The starting design is a 113-residue nanobody (VHH) directed at a TonB domain protein from Acinetobacter baumannii. All structures and binding effects described here are predicted by computation, and none has been measured. Residues are numbered sequentially along each chain, not by an antibody scheme.

Target sequence: MQQSLVEAEKYKQQYQKKIFKIWNVPPSSVGMSASVKVFLSDTGEIEQIIFLDKEDQKFKSSIEKAIWRASPFVLPSNPEVRKQVRKFNIKFTAK

Starting nanobody sequence: QVQLQESGGGLVQAGGSLRLSCAASGNVPGLGSAGWYRQAPGKEREFVAAIFTSGDTDYADSVKGRFTISRDNAKNTVYLQMNSLKPEDTAVYYCASSSIGYWGQGTQVTVSS

Modelled complex:
């Protein structure tokens, strides 16, 4: 149980890093932030993206582009770890 | 239960065209952002194209200039117009939506030389 949680965090951190490398921050969005939940299918494709707050459309679309282009995400083979990484949170901050 | 259904696949000669459709079953307020993935036998599933809530689009480099994604929000339908098809485009094509959690079986595209 504790080992599966540590392994799951490693995958989630890799997903976040992949997304942030792709993310092109719109200049009009500097100072904005968004908290986002991402749900993946059992094969690592986008199943759902939930924005927790109302967002500027250009800011929101830039985030959607980054997540979609980073997909599909590679899932771990361990079933318990797979279940944990199929839902992850990301906070985007435009600097 | 709302699901996405892909259609429009088939067998086509190299250089030909196909138009894929992805429609939501049931009543939904919208698809959010939507896109297409594909998977060829023995290969990893890959991103093809997406259209966002703003109307902006994005494409994988391998299809840019040949494929066009579009949407009809009134019908909750997303389209992929595929032109100048190559044997390398042979795959099962799947669509996805940021608002709808499940997809259909995909639609087979086979491009013969």
């Amino acid at each position: 149980m504790q080992q599966s949680l540590v392994e799951a965090e490693k995958y989630k951190q890799q997903y976040q890093k992949k997304i942030f490398k792709i993310w092109n921050v719109p200049p009009s969005s500097v100072g904005m932030s968004a908290s986002v939940k991402v749900f993946l299918s059992d094969t690592g494709e986008i199943e759902q993206i939930i924005f927790l707050d109302k967002e500027d459309q250009k800011f929101k679309s830039s985030i959607e582009k980054a997540i979609w282009r980073a997909s599909p995400f590679v899932l771990p083979s361990n079933p318990e770890v797979r279940k944990q990484v199929r839902k992850f949170n990301i906070k985007f901050t435009a600097k | 239960q709302v699901q996405l259904q892909e259609s429009g696949g088939g067998l086509v000669q190299a250089g030909g065209s196909l138009r894929l459709s992805c429609a939501a079953s049931g009543n939904v307020p919208g698809l959010g952002s939507a896109g297409w993935y594909r998977q060829a036998p023995g290969k990893e599933r890959e991103f093809v194209a997406a259209i966002f809530t703003s109307g902006d689009t994005d494409y994988a480099d391998s299809v840019k200039g040949r494929f066009t994604i579009s949407r009809d929000n009134a019908k909750n339908t997303v389209y992929l117009q595929m032109n100048s098809l190559k044997p390398e485009d042979t795959a099962v094509y799947y669509c996805a939506s940021s608002s709808i959690g499940y997809w259909g079986q995909g639609t087979q595209v086979t491009v013969s030389s």

In the starting model, binder residues Ser33, Tyr37, Phe47, Ala50, Phe52 and Ala96 surround the target's Trp68. CDR2 runs along the target's helical surface from Gln57 to Arg69, while Ser98 in CDR3 forms a backbone hydrogen bond with Ile49 in a target strand. Framework residues Tyr37, Arg45 and Trp103 contact neighboring target loops. Each trial mutates the current lead, initially this design, and is compared with it.

Trial 1 introduces S54A in CDR2, and predicted affinity is much higher. Ser54 hydrogen-bonds to the target's Ser61 through both side chain and backbone, whereas alanine keeps only the backbone bond. Nearby, binder Phe52 now packs against Ser61, and binder Thr53 gains packing against Lys60 and a backbone bond to Ser61. The binder's Lys64 also no longer lies near the like-charged target Arg69. Removing the hydroxyl probably lets the loop settle more snugly against the helix. The S54A variant becomes the current lead.

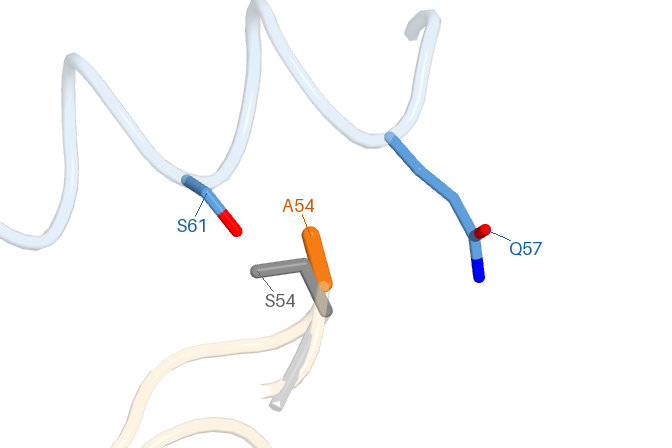
S54A beside target Gln57 and Ser61, with the old side chain in gray, the new one in orange and target residues in blue. Throughout, dashed lines are the polar contacts of just the one model drawn; only those that persist from model to model count as bonds in the text.

In trial 2, T53I/S97W is predicted to weaken binding greatly. Ile53 in CDR2 keeps the backbone bonds to target Ser61 and Glu64 and packs more widely along the helix, but it cannot make threonine's side-chain hydrogen bond to Glu64. Position 97 in CDR3 only grazes the target as either serine or tryptophan. New hydrogen bonds from binder Ser33 to Glu64 and from binder Trp103 to the Ile46 backbone do not compensate. The lost hydroxyl is a plausible cause, although the bulky tryptophan could also be responsible. The pair is discarded.

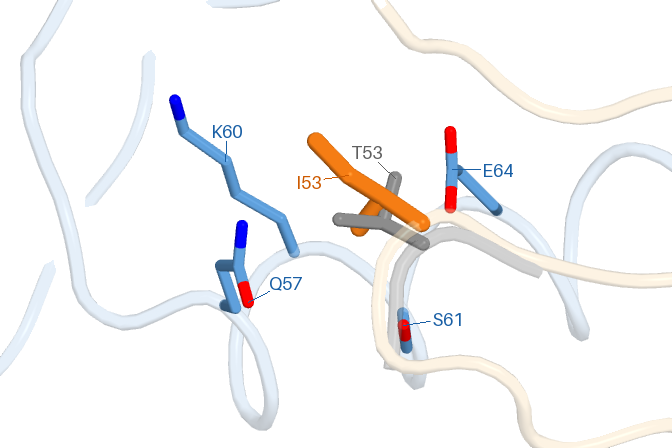
T53I with target Gln57, Lys60, Ser61 and Glu64.

Trial 3 combines S33A in CDR1 with S99T in CDR3, and the modelled interface deteriorates. Ala33 still packs against target Glu64 and Trp68 but lacks serine's hydrogen bond to Trp68. Position 99 has only marginal contact before and after. The binder's Tyr37 also loses its packing against Glu45 and Ser71 and its bond to the Ile46 backbone. The Ser33 hydroxyl may help hold the binder in register around Trp68, though the two mutations are not separated here. Neither is kept.

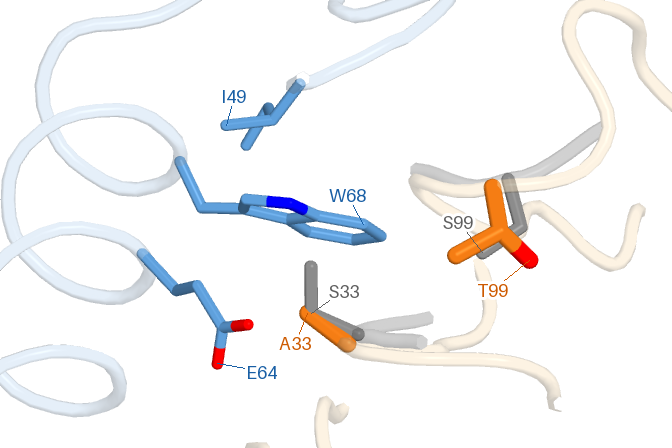
S33A/S99T with target Ile49, Glu64 and Trp68.

The CDR2 pair F52R/T53I, in trial 4, is computed to be strongly unfavorable. The variant cannot be placed on the target with confidence, so its contacts cannot be interpreted. In the current lead, Phe52 lies against target Ser61, Glu64, Lys65 and Trp68. Arginine would replace that aromatic surface with a flexible positive side chain near Lys65, while isoleucine again removes the hydroxyl that bonds to Glu64. Either could account for the result, and both are dropped.

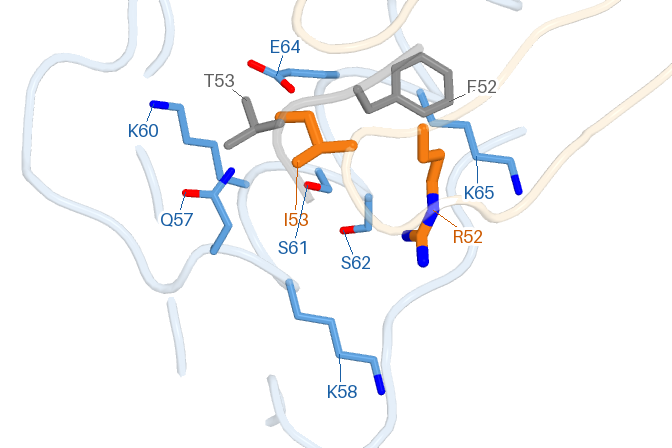
F52R/T53I with the target stretch from Gln57 to Lys65, including Lys60, Ser61 and Glu64.

With A96P/G101S in CDR3, trial 5 underperforms in silico by a wide margin. Pro96 packs against target Trp68 as alanine does, Ser101 loses glycine's faint contact with Glu47, and binder Ala54 gains packing against Gln57. These small shifts do not explain the outcome. Adding a proline and removing a glycine both restrict the backbone, which may distort CDR3. The current lead is unchanged.

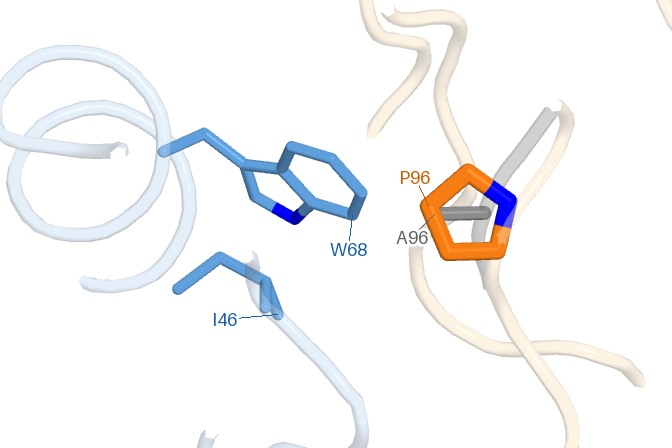
A96P with target Ile46 and Trp68.

Trial 6 makes T53S/D58S in CDR2, which is predicted to strengthen binding. Ser53 retains threonine's contacts, including the side-chain hydrogen bond to target Glu64, and adds a backbone bond to Gln57. Ser58 gives up aspartate's salt bridge with target Arg69, but it hydrogen-bonds to and packs against that residue while staying on Lys65. Small hydroxyl side chains appear to suit this polar surface, and the salt bridge seems dispensable, although neither mutation can be credited alone. Both are carried forward with S54A as the current lead.

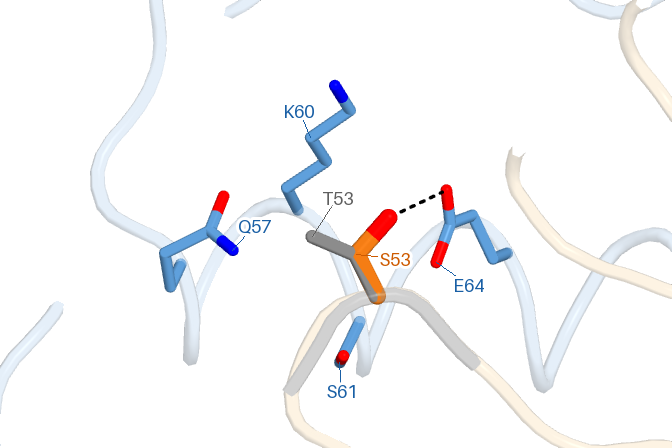
T53S with target Gln57, Lys60, Ser61 and Glu64.

Trial 7 tests A34V in CDR1, and predicted affinity is essentially unchanged. Alanine and valine both only brush the target's Trp68, so the larger side chain adds no useful packing. A backbone hydrogen bond that the current lead makes between binder Gly101 and target Glu47 disappears without evident cost. The mutation is not adopted.

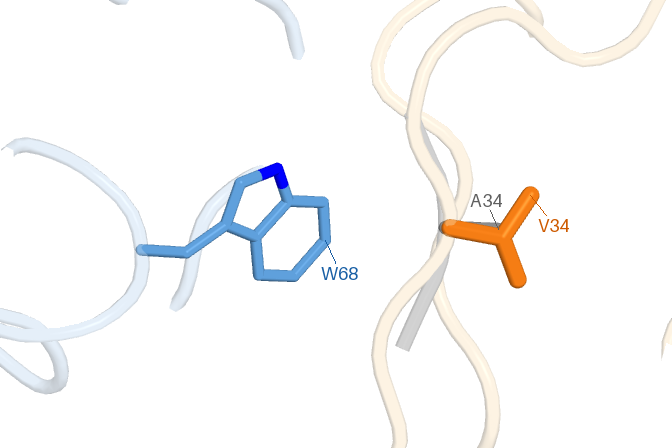
A34V beside target Trp68.

In trial 8, P29S/A34V is computed to be neutral. CDR1 position 29 makes no persistent contact with the target as proline or serine, and Val34 again stays at the fringe of Trp68. The current lead stands.

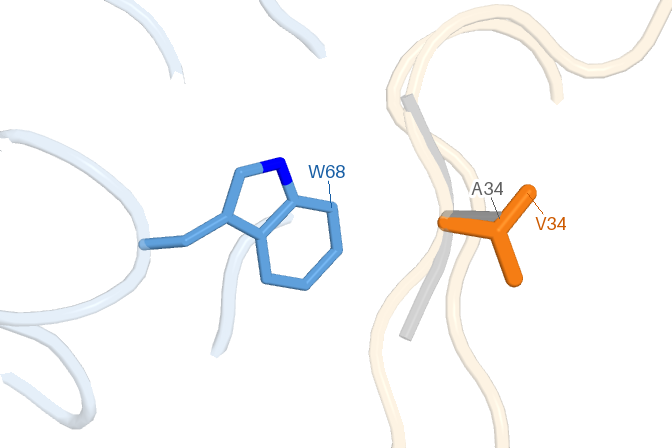
A34V, one mutation of the pair, beside target Trp68.

S33N is the only mutation in trial 9, and predicted affinity is much lower. Ser33 packs against target Glu64 and Trp68 and hydrogen-bonds to the latter, whereas the asparagine variant yields no reliable binding mode. Asparagine can also form hydrogen bonds, but its larger amide probably does not fit this space. Together with trial 3, this suggests that the position needs both small size and a hydroxyl. Serine is retained.

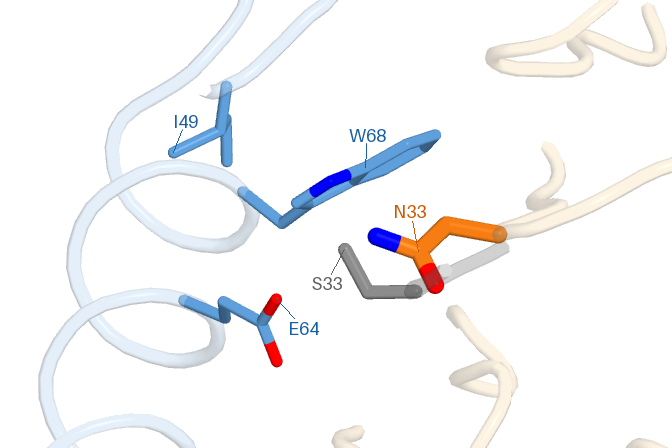
S33N with target Ile49, Glu64 and Trp68.

Trial 10 places G35V in CDR1, and the modelled interface deteriorates sharply. Valine packs against target Trp68, which glycine scarcely reaches. However, binder Ser33 loses its own packing on Trp68, and binder Tyr37 loses its contact with Glu45 and its bond to the Ile46 backbone. Glycine likely leaves room for the tryptophan ring, so filling that room displaces the surrounding contacts. Gly35 stays.

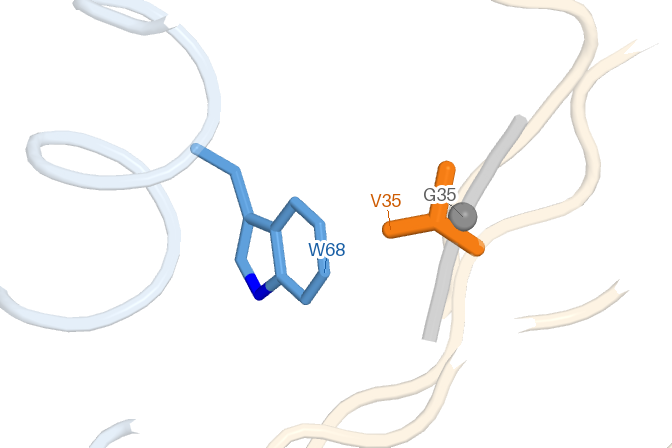
G35V beside target Trp68.

The CDR1 pair V28I/G30S, in trial 11, performs on a par with the current lead in silico. Neither position engages the target consistently before or after mutation, so the extra carbon and the new hydroxyl have no target partner. The pair is not kept.

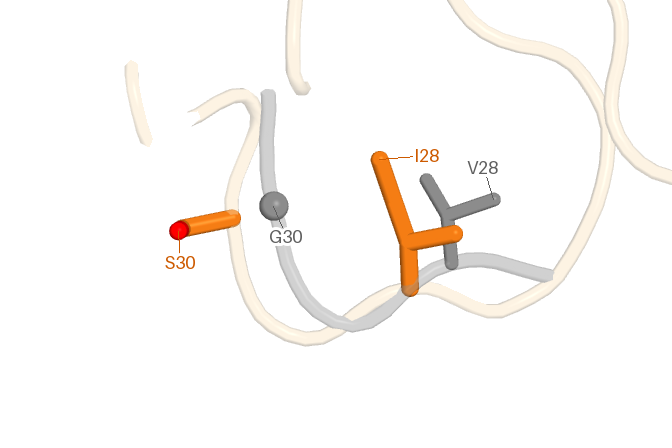
V28I/G30S, with no target residue near enough to be drawn.

Trial 12 takes G30S alone, which leaves the modelled interface much as it was. Ser30, like glycine, has no stable target contact, and the loop apparently tolerates the reduced flexibility. The current lead keeps Gly30.

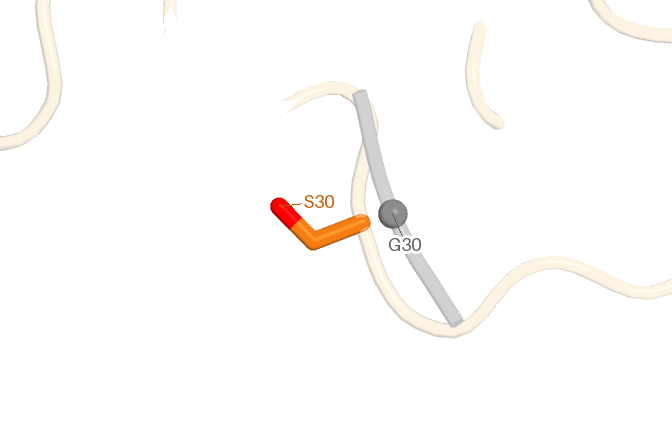
G30S, with no target residue close enough to show.

In trial 13, P29S alone is predicted neither to strengthen nor to weaken binding appreciably. Position 29 remains out of steady contact. The hydrogen bond from binder Ser58 to target Arg69 is absent in this model, which suggests that this bond contributes little by itself. The mutation is set aside.

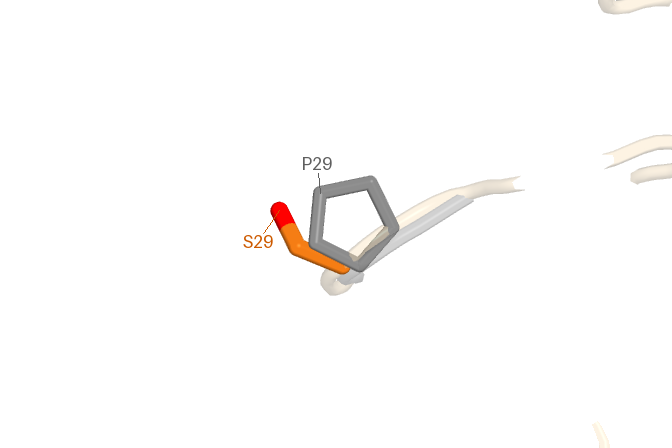
P29S, with no target residue in range.

Trial 14 joins V28I/P29S, and predicted affinity stays about level. Neither the larger hydrophobic side chain nor the replacement of proline brings this part of CDR1 into lasting contact with the target. The current lead is retained.

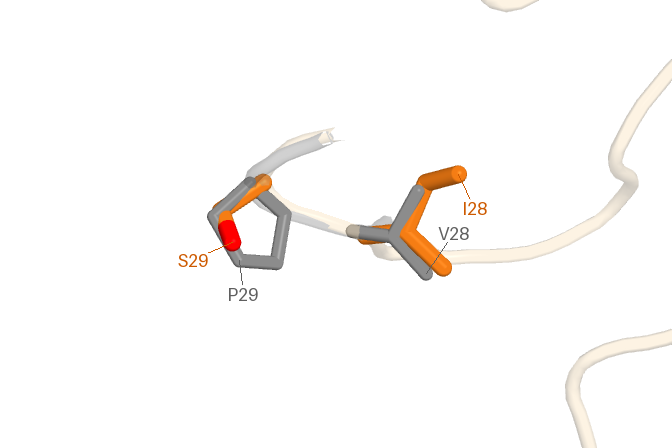
V28I/P29S, with no target residue nearby to draw.

For P29S/G30S in trial 15, the computed effect is negligible. The adjacent serines replace the most constrained and the most flexible of residues, yet neither finds a steady target partner. They are not carried forward.

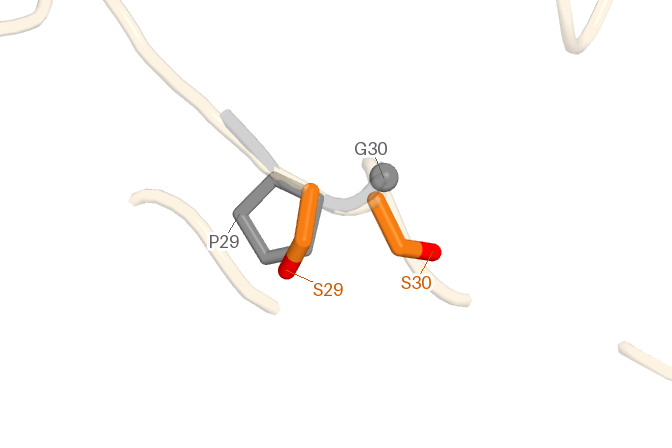
P29S/G30S, too far from the target for any of its residues to be drawn.

Trial 16 tests V28I alone, and the modelled interface shows no clear change. Isoleucine, like valine, lies outside the contact surface, in keeping with the paired trials at this position. Val28 remains.

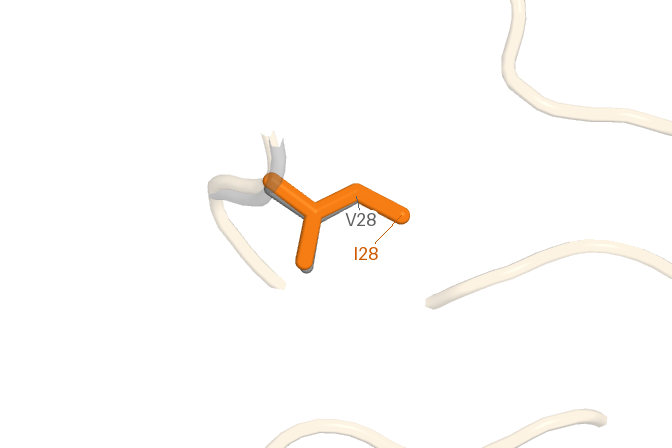
V28I, with no target residue close enough to appear.

The best design overall is the lead from trial 6, carrying T53S/S54A/D58S, all in CDR2. Its interface is modelled with confidence, and its predicted affinity is much higher than that of the starting design.

Final nanobody sequence: QVQLQESGGGLVQAGGSLRLSCAASGNVPGLGSAGWYRQAPGKEREFVAAIFSAGDTSYADSVKGRFTISRDNAKNTVYLQMNSLKPEDTAVYYCASSSIGYWGQGTQVTVSS

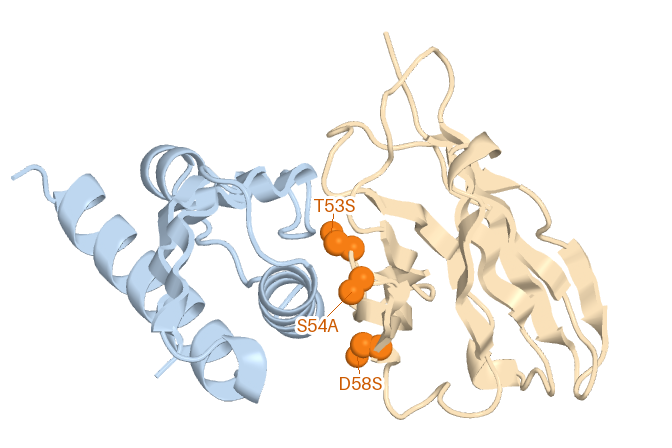
The final complex, with the target in pale blue, the binder in pale orange and the side chains that differ from the start as orange spheres.

The predictions favor a binder that encloses target Trp68 without crowding it. Aromatic binder residues Tyr37, Phe47 and Phe52 supply packing, Ala50 and Ala96 add small nonpolar surfaces, Ser33 provides a hydrogen bond, and Gly35 appears to leave the necessary space. Along the target helix, they favor compact CDR2 side chains: a hydroxyl at 53 for Glu64, alanine at 54 with its backbone bonded to Ser61, and serine at 58, tested only alongside T53S, against Lys65 and Arg69. The modelled interface is completed by backbone bonds from binder Ser98 and Gly101 to target Ile49 and Glu47, and by a salt bridge from binder Arg45 to target Glu45, whose importance is untested.

The predictions argue against added bulk at binder positions 33 and 35, even where it creates a new contact. They also disfavor the combinations that strip the hydroxyl from 33 or 53, put arginine at 52 or restrict the CDR3 backbone, though individual blame there is uncertain. The substitutions tried at 28, 29, 30 and 34 are tolerated but offer no predicted gain.